# Nanobody loops against a Mesorhizobium cupin

The target is a cupin domain-containing protein from Mesorhizobium.

Target sequence: MAEDVKNLTVESGTTLSYRNHPLCDVNDHVVRMSVMTEAFYWHLHPDSDEVFMGIEGRLAIDLEHTTVELGPNDLYCVKKGMAHRTRPLTERSVNLTLERAIMETIRIESPTPG

Starting nanobody, numbered sequentially: EVQLVESGGGLVQPGGSLRLSCAASGYDISSYAFGWYRQAPGKGREFVAAINYRGYINYADSVKGRFTISRDNSKNTVYLQMNSLRAEDTAVYYCAAKSRSDRFMSYWGQGTQVTVSS

Here is the predicted structure of the unmutated complex.
């Protein structure tokens, strides 16, 4: 089924500190947009990889042992089961994700120092 | 708010069949995606099958060819037909649902026990 053309600048308009919404369905997957001004909580997806694509600003993806930084045109795939969180490195960040339309999200606490 | 009620679990011999039902109350389910998950003793919860709002279906590799998910929007019900059951399919089976806008499953049923035993 044909869908309307999505303009990513228009789609990223929000005053919320975090907004995540679907842009288009791709069979059993979905492209979603995240707009962030604050860090998201630690979590993992046991049943889906998650591709991140930078659009605006800069985004950090914290992993257990390292941090990956995405700017516009950067792409990174967080593999299923990998604990991670996202946070803007700029006043705000915009990224897309590609992920299964139905995936489990397990919230976890931050890795505890000590 | 969506409430989900599973039914159809029970005890069955290896090679047998069961049909699980997930009745959704309070809303038209045509705009919701549904998934079946299971949790065996001593294991984490695992994905089994899903059907999205456009009818695309996905299965875990361990159940492909044996399990069939379907939905009947007129009855607000989702089904899991489980054939050729094996001992390793023993678990509590959960129905879960989310709207298209939700990123994660927002609604979960109480679970129904499936036991495959000779």
């Amino acid at each position: 089924m044909a869908e309307d053309v999505k303009n990513l600048t228009v789609e990223s308009g929000t005053t919320l500190s975090y907004r995540n919404h679907p842009l288009c369905d791709v069979n059993d997957h979905v492209v979603r947009m995240s707009v962030m001004t604050e860090a998201f909580y630690w979590h993992l997806h046991p049943d889906s990889d998650e591709v991140f694509m930078g659009i605006e600003g800069r985004l950090a993806i914290d992993l257990e042992h390292t941090t990956v930084e995405l700017g516009p045109n950067d792409l990174y795939c967080v593999k299923k089961g990998m604990a991670h969180r996202t946070r803007p490195l700029t006043e705000r960040s915009v990224n897309l994700t590609l992920e299964r339309a139905i995936m489990e999200t397990i919230r976890i606490e931050s890795p505890t120092p000590g | 708010e969506v409430q989900l009620v599973e039914s159809g679990g029970g005890l069955v011999q290896p090679g047998g069949s069961l049909r699980l039902s997930c009745a959704a109350s309070g809303y038209d389910i045509s705009s919701y995606a549904f998934g079946w998950y299971r949790q065996a003793p001593g294991k984490g919860r695992e994905f089994v099958a899903a059907i999205n709002y456009r009818g695309y279906i996905n299965y875990a590799d361990s159940v492909k060819g044996r399990f069939t998910i379907s939905r009947d929007n007129s009855k607000n019900t989702v089904y899991l037909q489980m054939n050729s059951l094996r001992a390793e399919d023993t678990a509590v089976y959960y129905c879960a649902a989310k709207s298209r806008s939700d990123r994660f499953m927002s609604y979960w049923g109480q679970g129904t026990q499936v036991t495959v035993s000779s």

All structures and outcomes here come from computational prediction, and none was measured in an experiment.

## CDR2 and CDR3 around the target's D25 and R32

The first candidate, Y56N + R100V + S101P, ranked worse than the starting nanobody, which served as the baseline. Binder Y56 had hydrogen-bonded to target N27, R100 had formed a salt bridge with target D25, and the backbone at 100 and 101 had hydrogen-bonded to target R32. Valine lacks the charge and proline restricts the backbone, but the new complex was too uncertain to assign blame.

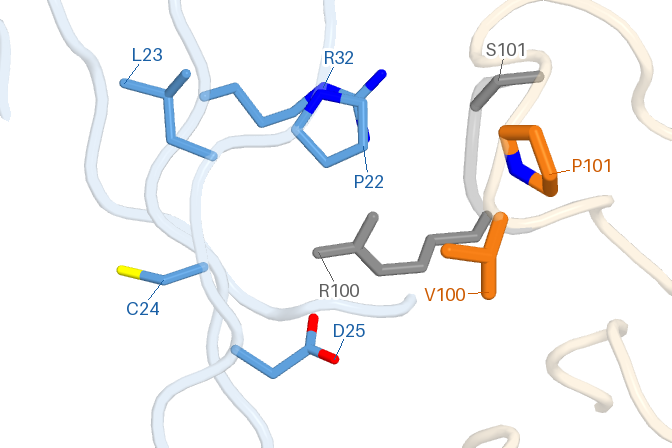
R100V and S101P overlaid on the baseline pose near target P22, D25 and R32, with old side chains gray, new ones orange and target residues blue. Only one of the repeated predictions is pictured each time, with dashes for its possible hydrogen bonds; the discussion ignores those that don't recur across predictions.

With R103P alone, predicted affinity fell. The binder's arginine had formed salt bridges with target E50 and E99, despite lying near the positive R32. No reliable pose emerged for proline, which probably gave up that attraction and may also have distorted CDR3.

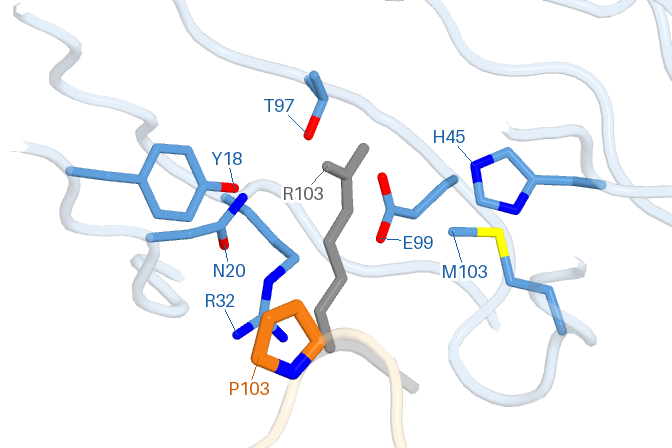
R103P beside target R32, H45 and E99.

F34I + R54H + Y56Q was predicted to destabilize the complex. Binder F34 had only grazed target I102, while R54 had rested against target D25 and Y56 against N27 and D28. Losing a positive charge and an aromatic ring beside these acidic residues could have hurt, though the candidate's placement was unresolved.

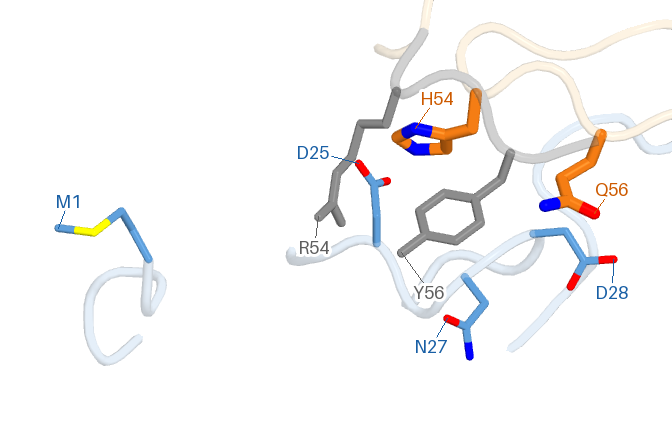
Y56Q and R54H near target D25, N27 and D28.

R54K + Y56W + D102E also ranked worse. Lysine kept the charge facing target D25, tryptophan offered a larger ring without tyrosine's hydroxyl, and glutamate lengthened a residue whose backbone had bonded to target R32. Conservative as these changes looked, together they left no dependable model of the complex.

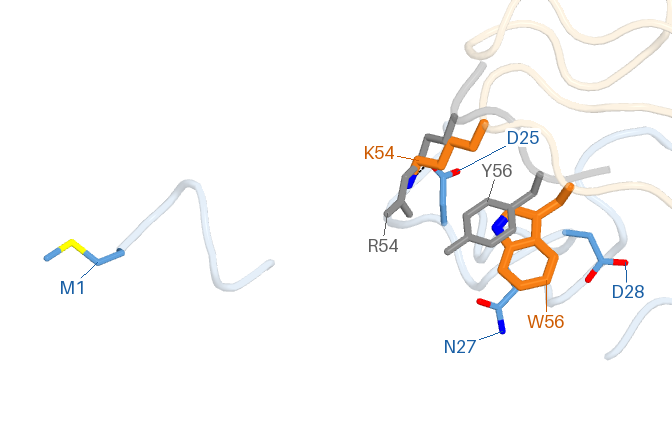
Y56W and R54K near target D25, N27 and D28.

## Along the CDR3 loop

S101Y left predicted affinity about the same. The new ring lay against target H21 and P22, and the backbone hydrogen bond to target R32 survived. Binder Y53 gained a hydrogen bond to target D25 while F104 lost touch with target F40, so gains and losses may have cancelled.

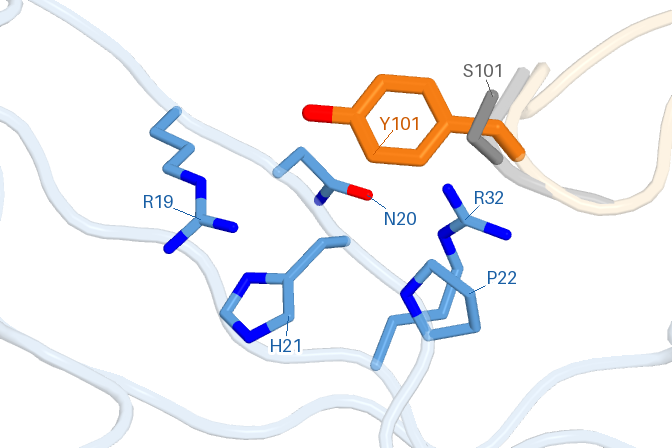
S101Y with target H21, P22 and R32.

For F104Y, the ranking hardly moved. Phenylalanine had touched target F40 and T105, whereas tyrosine kept only T105, and binder F47 lost contact with target D47. The added hydroxyl found no hydrogen-bond partner on the target.

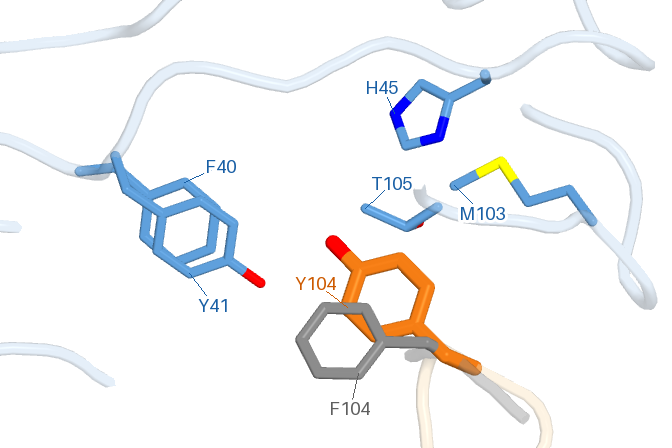
F104Y near target F40 and T105.

F34L + I51V + D102N was expected to reduce affinity. Binder F34 and I51 had been marginal neighbors of target I102, so trimming them may have mattered more to the nanobody's own core. Asparagine also removed a negative charge near target R32. Without a trustworthy pose, these effects could not be separated.

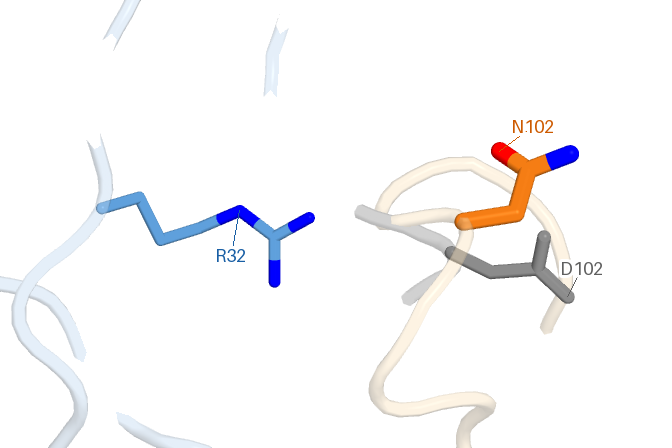
D102N beside target R32.

Predicted affinity dropped with R54K + R100W + R103K. The binder's arginines had faced target acids: D25 for R54 and R100, E50 and E99 for R103. Lysine keeps the charge but offers fewer hydrogen-bonding directions, and tryptophan is bulky and neutral. The geometry was too uncertain to show which mattered.

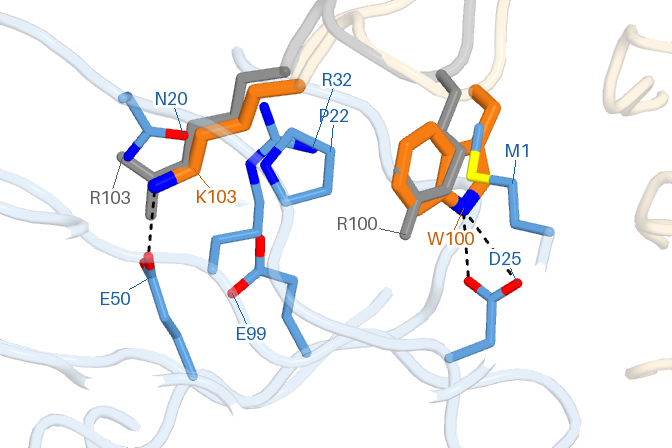
R103K and R100W among target P22, D25, R32, E50 and E99.

D102E by itself ranked about level with the baseline. The backbone hydrogen bond to target R32 gave way to a faint contact, while binder N52 picked up target I102. That bond appeared dispensable, and this change alone seemed unlikely to explain the earlier decline of R54K + Y56W + D102E.

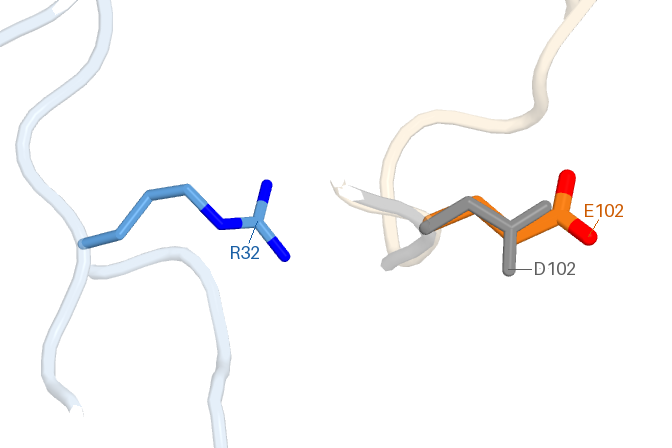
D102E next to target R32.

## Position 100 and the target's M1, P22, C24 and V30

With R100Y + S101Y + S106L, predicted affinity rose sharply, and this candidate became the baseline. Binder Y100 gave up arginine's salt bridge with target D25, but settled against M1, P22, C24 and V30 and hydrogen-bonded to the backbone of C24. Tyrosine suits such a patch, with a ring to cover nonpolar surface and a hydroxyl for a polar partner.

Both 100 and 101 kept their backbone bonds to target R32. Binder L106 reached target I102 and E104, where serine had made no lasting contact. Since S101Y alone had been neutral, the gain probably involved Y100, L106 or the combination.

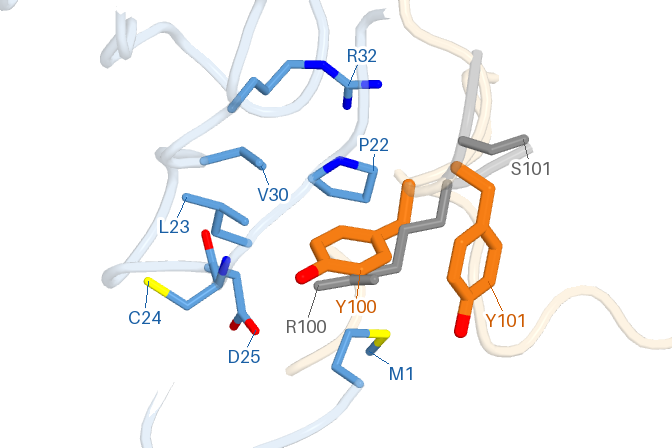
R100Y and S101Y with target M1, P22, C24, V30 and R32.

Y100I ranked far worse than this new baseline. Isoleucine still touched target M1 and V30 and kept the backbone bond to R32, but lost P22 and C24, hydrogen bond included. Binder Y53 also let go of target V30 and A101. Hydrophobicity alone seemed insufficient here, and tyrosine's reach and hydroxyl were the likely difference.

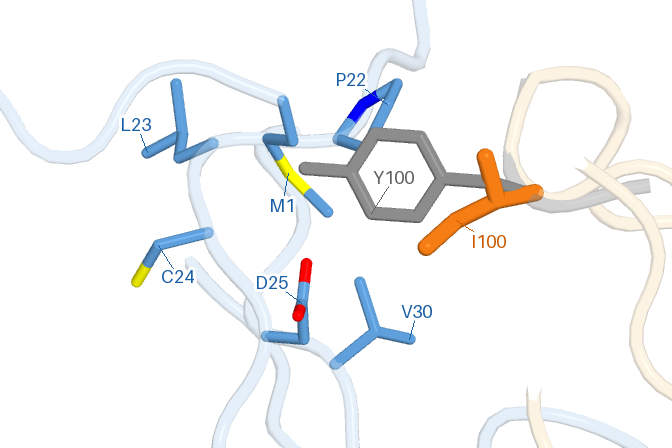
Y100I near target M1, P22, C24 and V30.

## Binder residues facing the target's A101 and I102

A97F was predicted to destabilize the complex. The binder's alanine had just brushed target I102, and phenylalanine made no consistent target contact. Binder Y53 gained a hydrogen bond to target D25 but lost M1, V30 and its bond to the A101 backbone, suggesting that the bulk disturbed the loops indirectly.

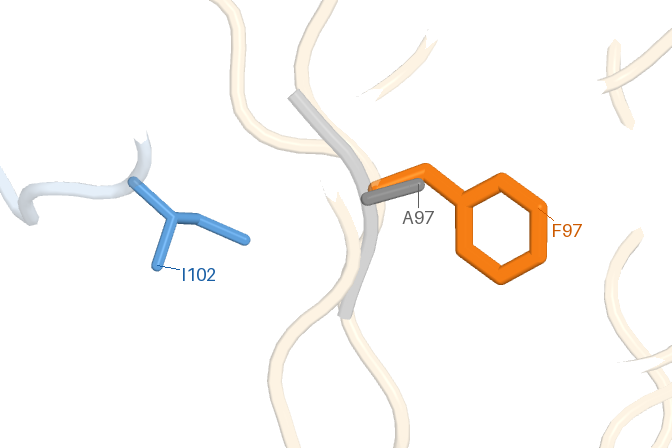
A97F near target I102.

Y53G + Y100D + R103L was expected to reduce affinity greatly. It removed the binder ring lying across target M1, D25, V30 and A101, put an acid on the largely nonpolar patch beside it, and took away the charge paired with target E50 and E99. Any of these could have contributed, and the complex could not be modelled convincingly.

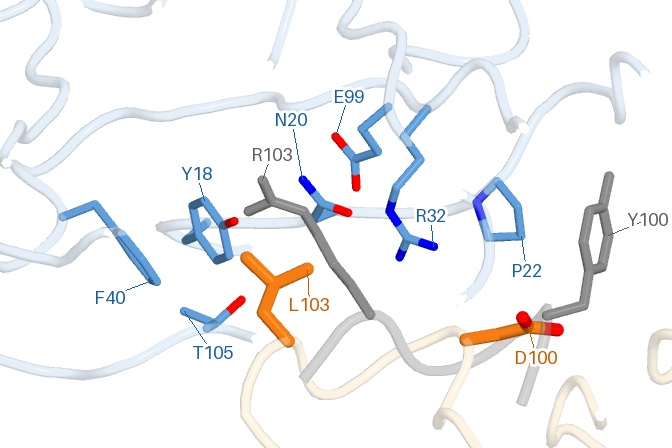
R103L and Y100D with target P22, R32 and E99.

Predicted affinity fell steeply for G35D + R54P + L106G. In the baseline, binder R54 formed salt bridges with target E3 and D25, and L106 covered target I102 and E104. Proline and glycine could replace neither role, and aspartate added charge at a position bordering I102. These remained inferences, as no clear pose was found.

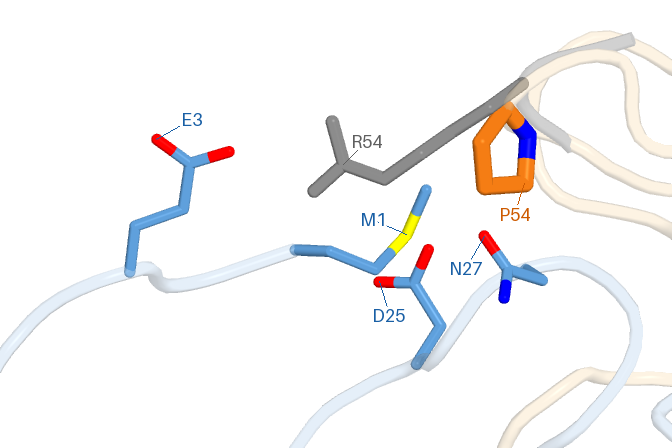
R54P overlaid on the baseline pose near target E3 and D25.

The single change A33F ranked much worse. Phenylalanine kept alanine's contact with target A101 and added V30, but binder Y53 lost both residues, along with its backbone hydrogen bond to A101. The new ring apparently took space that Y53 had used better.

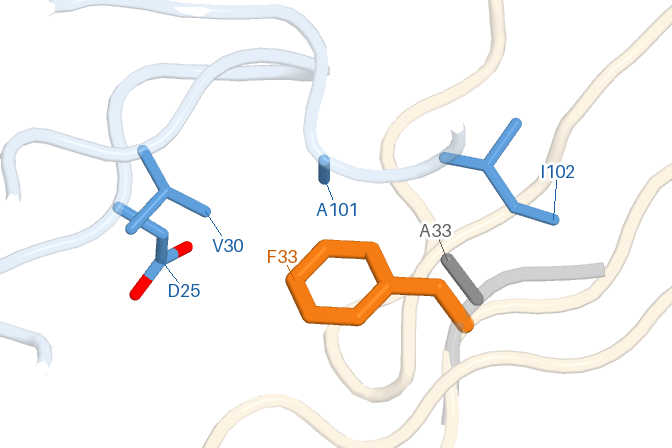
A33F with target V30, A101 and I102.

## Across the CDR loops

Y56E + Y100Q + D102L was predicted to destabilize the complex severely. Glutamate replaced a binder ring next to target D28, inviting repulsion, and glutamine lacked the broad face that Y100 had presented to target P22 and V30. Binder D102 had made little contact. The resulting pose was too doubtful to confirm either explanation.

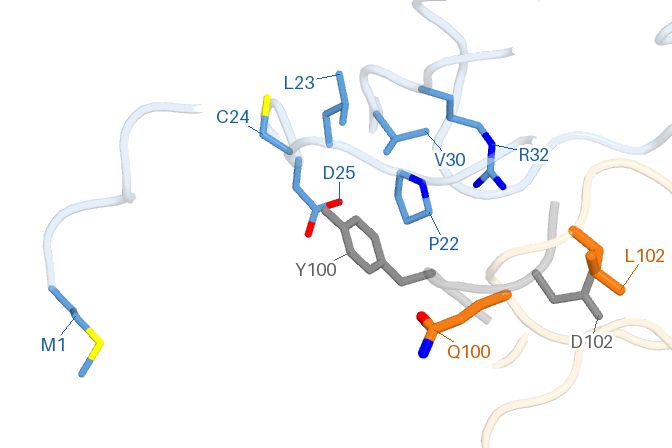
Y100Q and D102L near target P22, C24, V30 and R32.

A33I + Y100I + D102E brought a large fall in predicted affinity. The nanobody shifted, leaving I33 and E102 without stable target contacts and I100 with only target P22 and the backbone bond to R32. The salt bridge from binder R45 to target E104 also disappeared. Y100I had been very costly alone, so it could account for much of this.

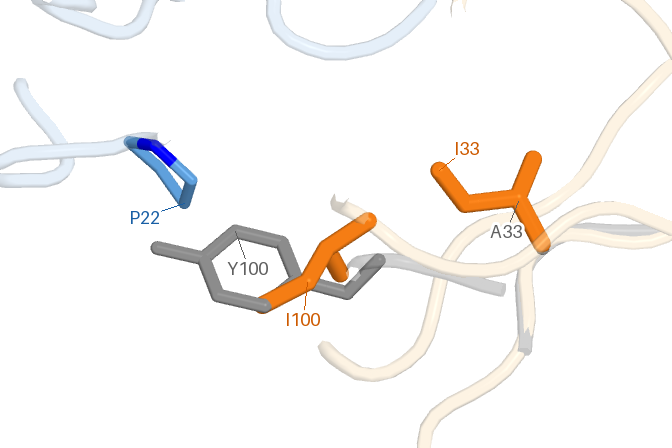
Y100I and A33I, with the baseline binder overlaid on the new pose and target P22 shown.

F34R + Y56N + F104G ranked well below the baseline, by a wide margin. Glycine erased the binder ring that met target Y18, F40 and T105, asparagine shrank the surface offered to target N27 and D28, and arginine put charge at a probably inward-facing position. No credible arrangement was predicted, so the individual costs stayed unknown.

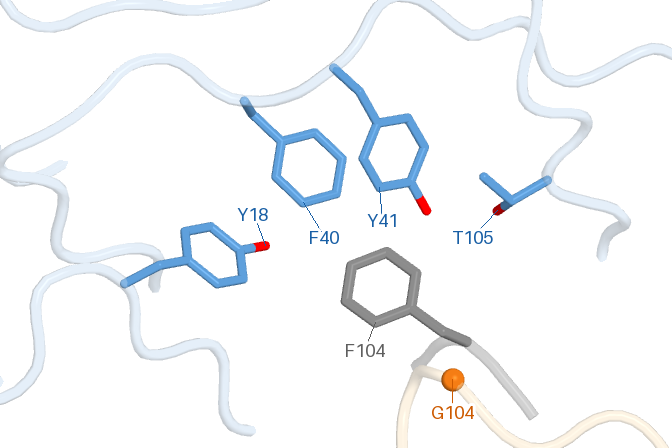
F104G overlaid on the baseline pose with target Y18, F40 and T105.

N52M was expected to enhance affinity and was carried forward. The binder's asparagine had hydrogen-bonded to the backbone of target N27, whereas methionine lay against target D28 and I102. Binder N58 gained a hydrogen bond to D28, R54 reached target M1, and A33 moved from target A101 to I102. The flexible, nonpolar side chain plausibly fitted well enough to outweigh the lost hydrogen bonds, including those from binder Y37 to target D47 and from Y53 to target A101.

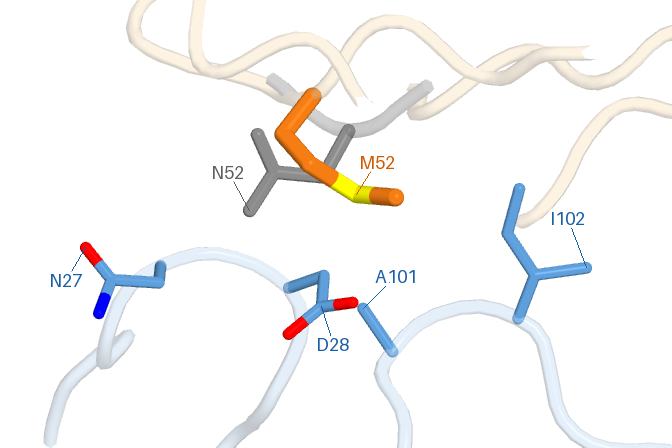
N52M with target N27, D28 and I102.

## The assembled interface

The best design carried N52M + R100Y + S101Y + S106L. It ranked far better than the starting nanobody, although its predicted interface was only moderately confident.

Final sequence: EVQLVESGGGLVQPGGSLRLSCAASGYDISSYAFGWYRQAPGKGREFVAAIMYRGYINYADSVKGRFTISRDNSKNTVYLQMNSLRAEDTAVYYCAAKSYYDRFMLYWGQGTQVTVSS

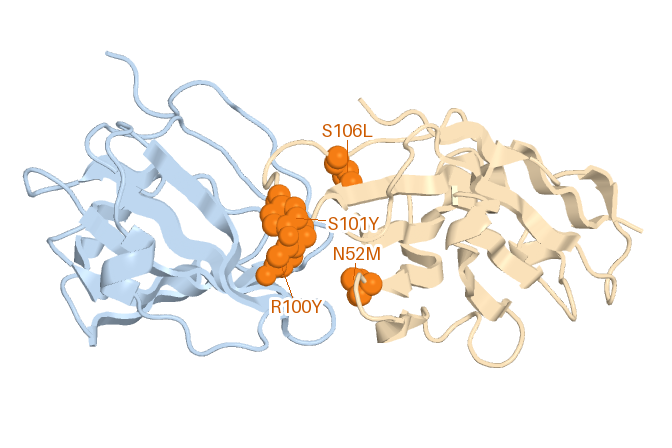
The whole final complex, with the target pale blue, the binder pale orange and the side chains that differ from the start as orange spheres.

## What the target wants

The predictions favored tyrosine at binder position 100, covering target M1, P22, C24 and V30 and hydrogen-bonding to the C24 backbone. Next to it, Y53 spanned target V30 and A101, while methionine at 52 was preferred to asparagine beside target D28 and I102.

Positive side chains faced the target's acids, with binder R103 at E50 and E99 and R54 at E3 and D25. Binder Y56 covered target N27 and D28, F104 met Y18, F40 and T105, and L106 touched E104. The evidence for R54, Y56 and L106 was weaker, since they were only changed alongside other positions.

There was some latitude elsewhere. On the starting design, serine or tyrosine at 101, aspartate or glutamate at 102, and phenylalanine or tyrosine at 104 ranked about equally.

The predictions argued against isoleucine at 100, proline at 103, and bulky rings at 33 or 97, where alanine seemed to leave Y53 undisturbed. They favored extra nonpolar coverage where it fitted without displacing a well-seated neighbor.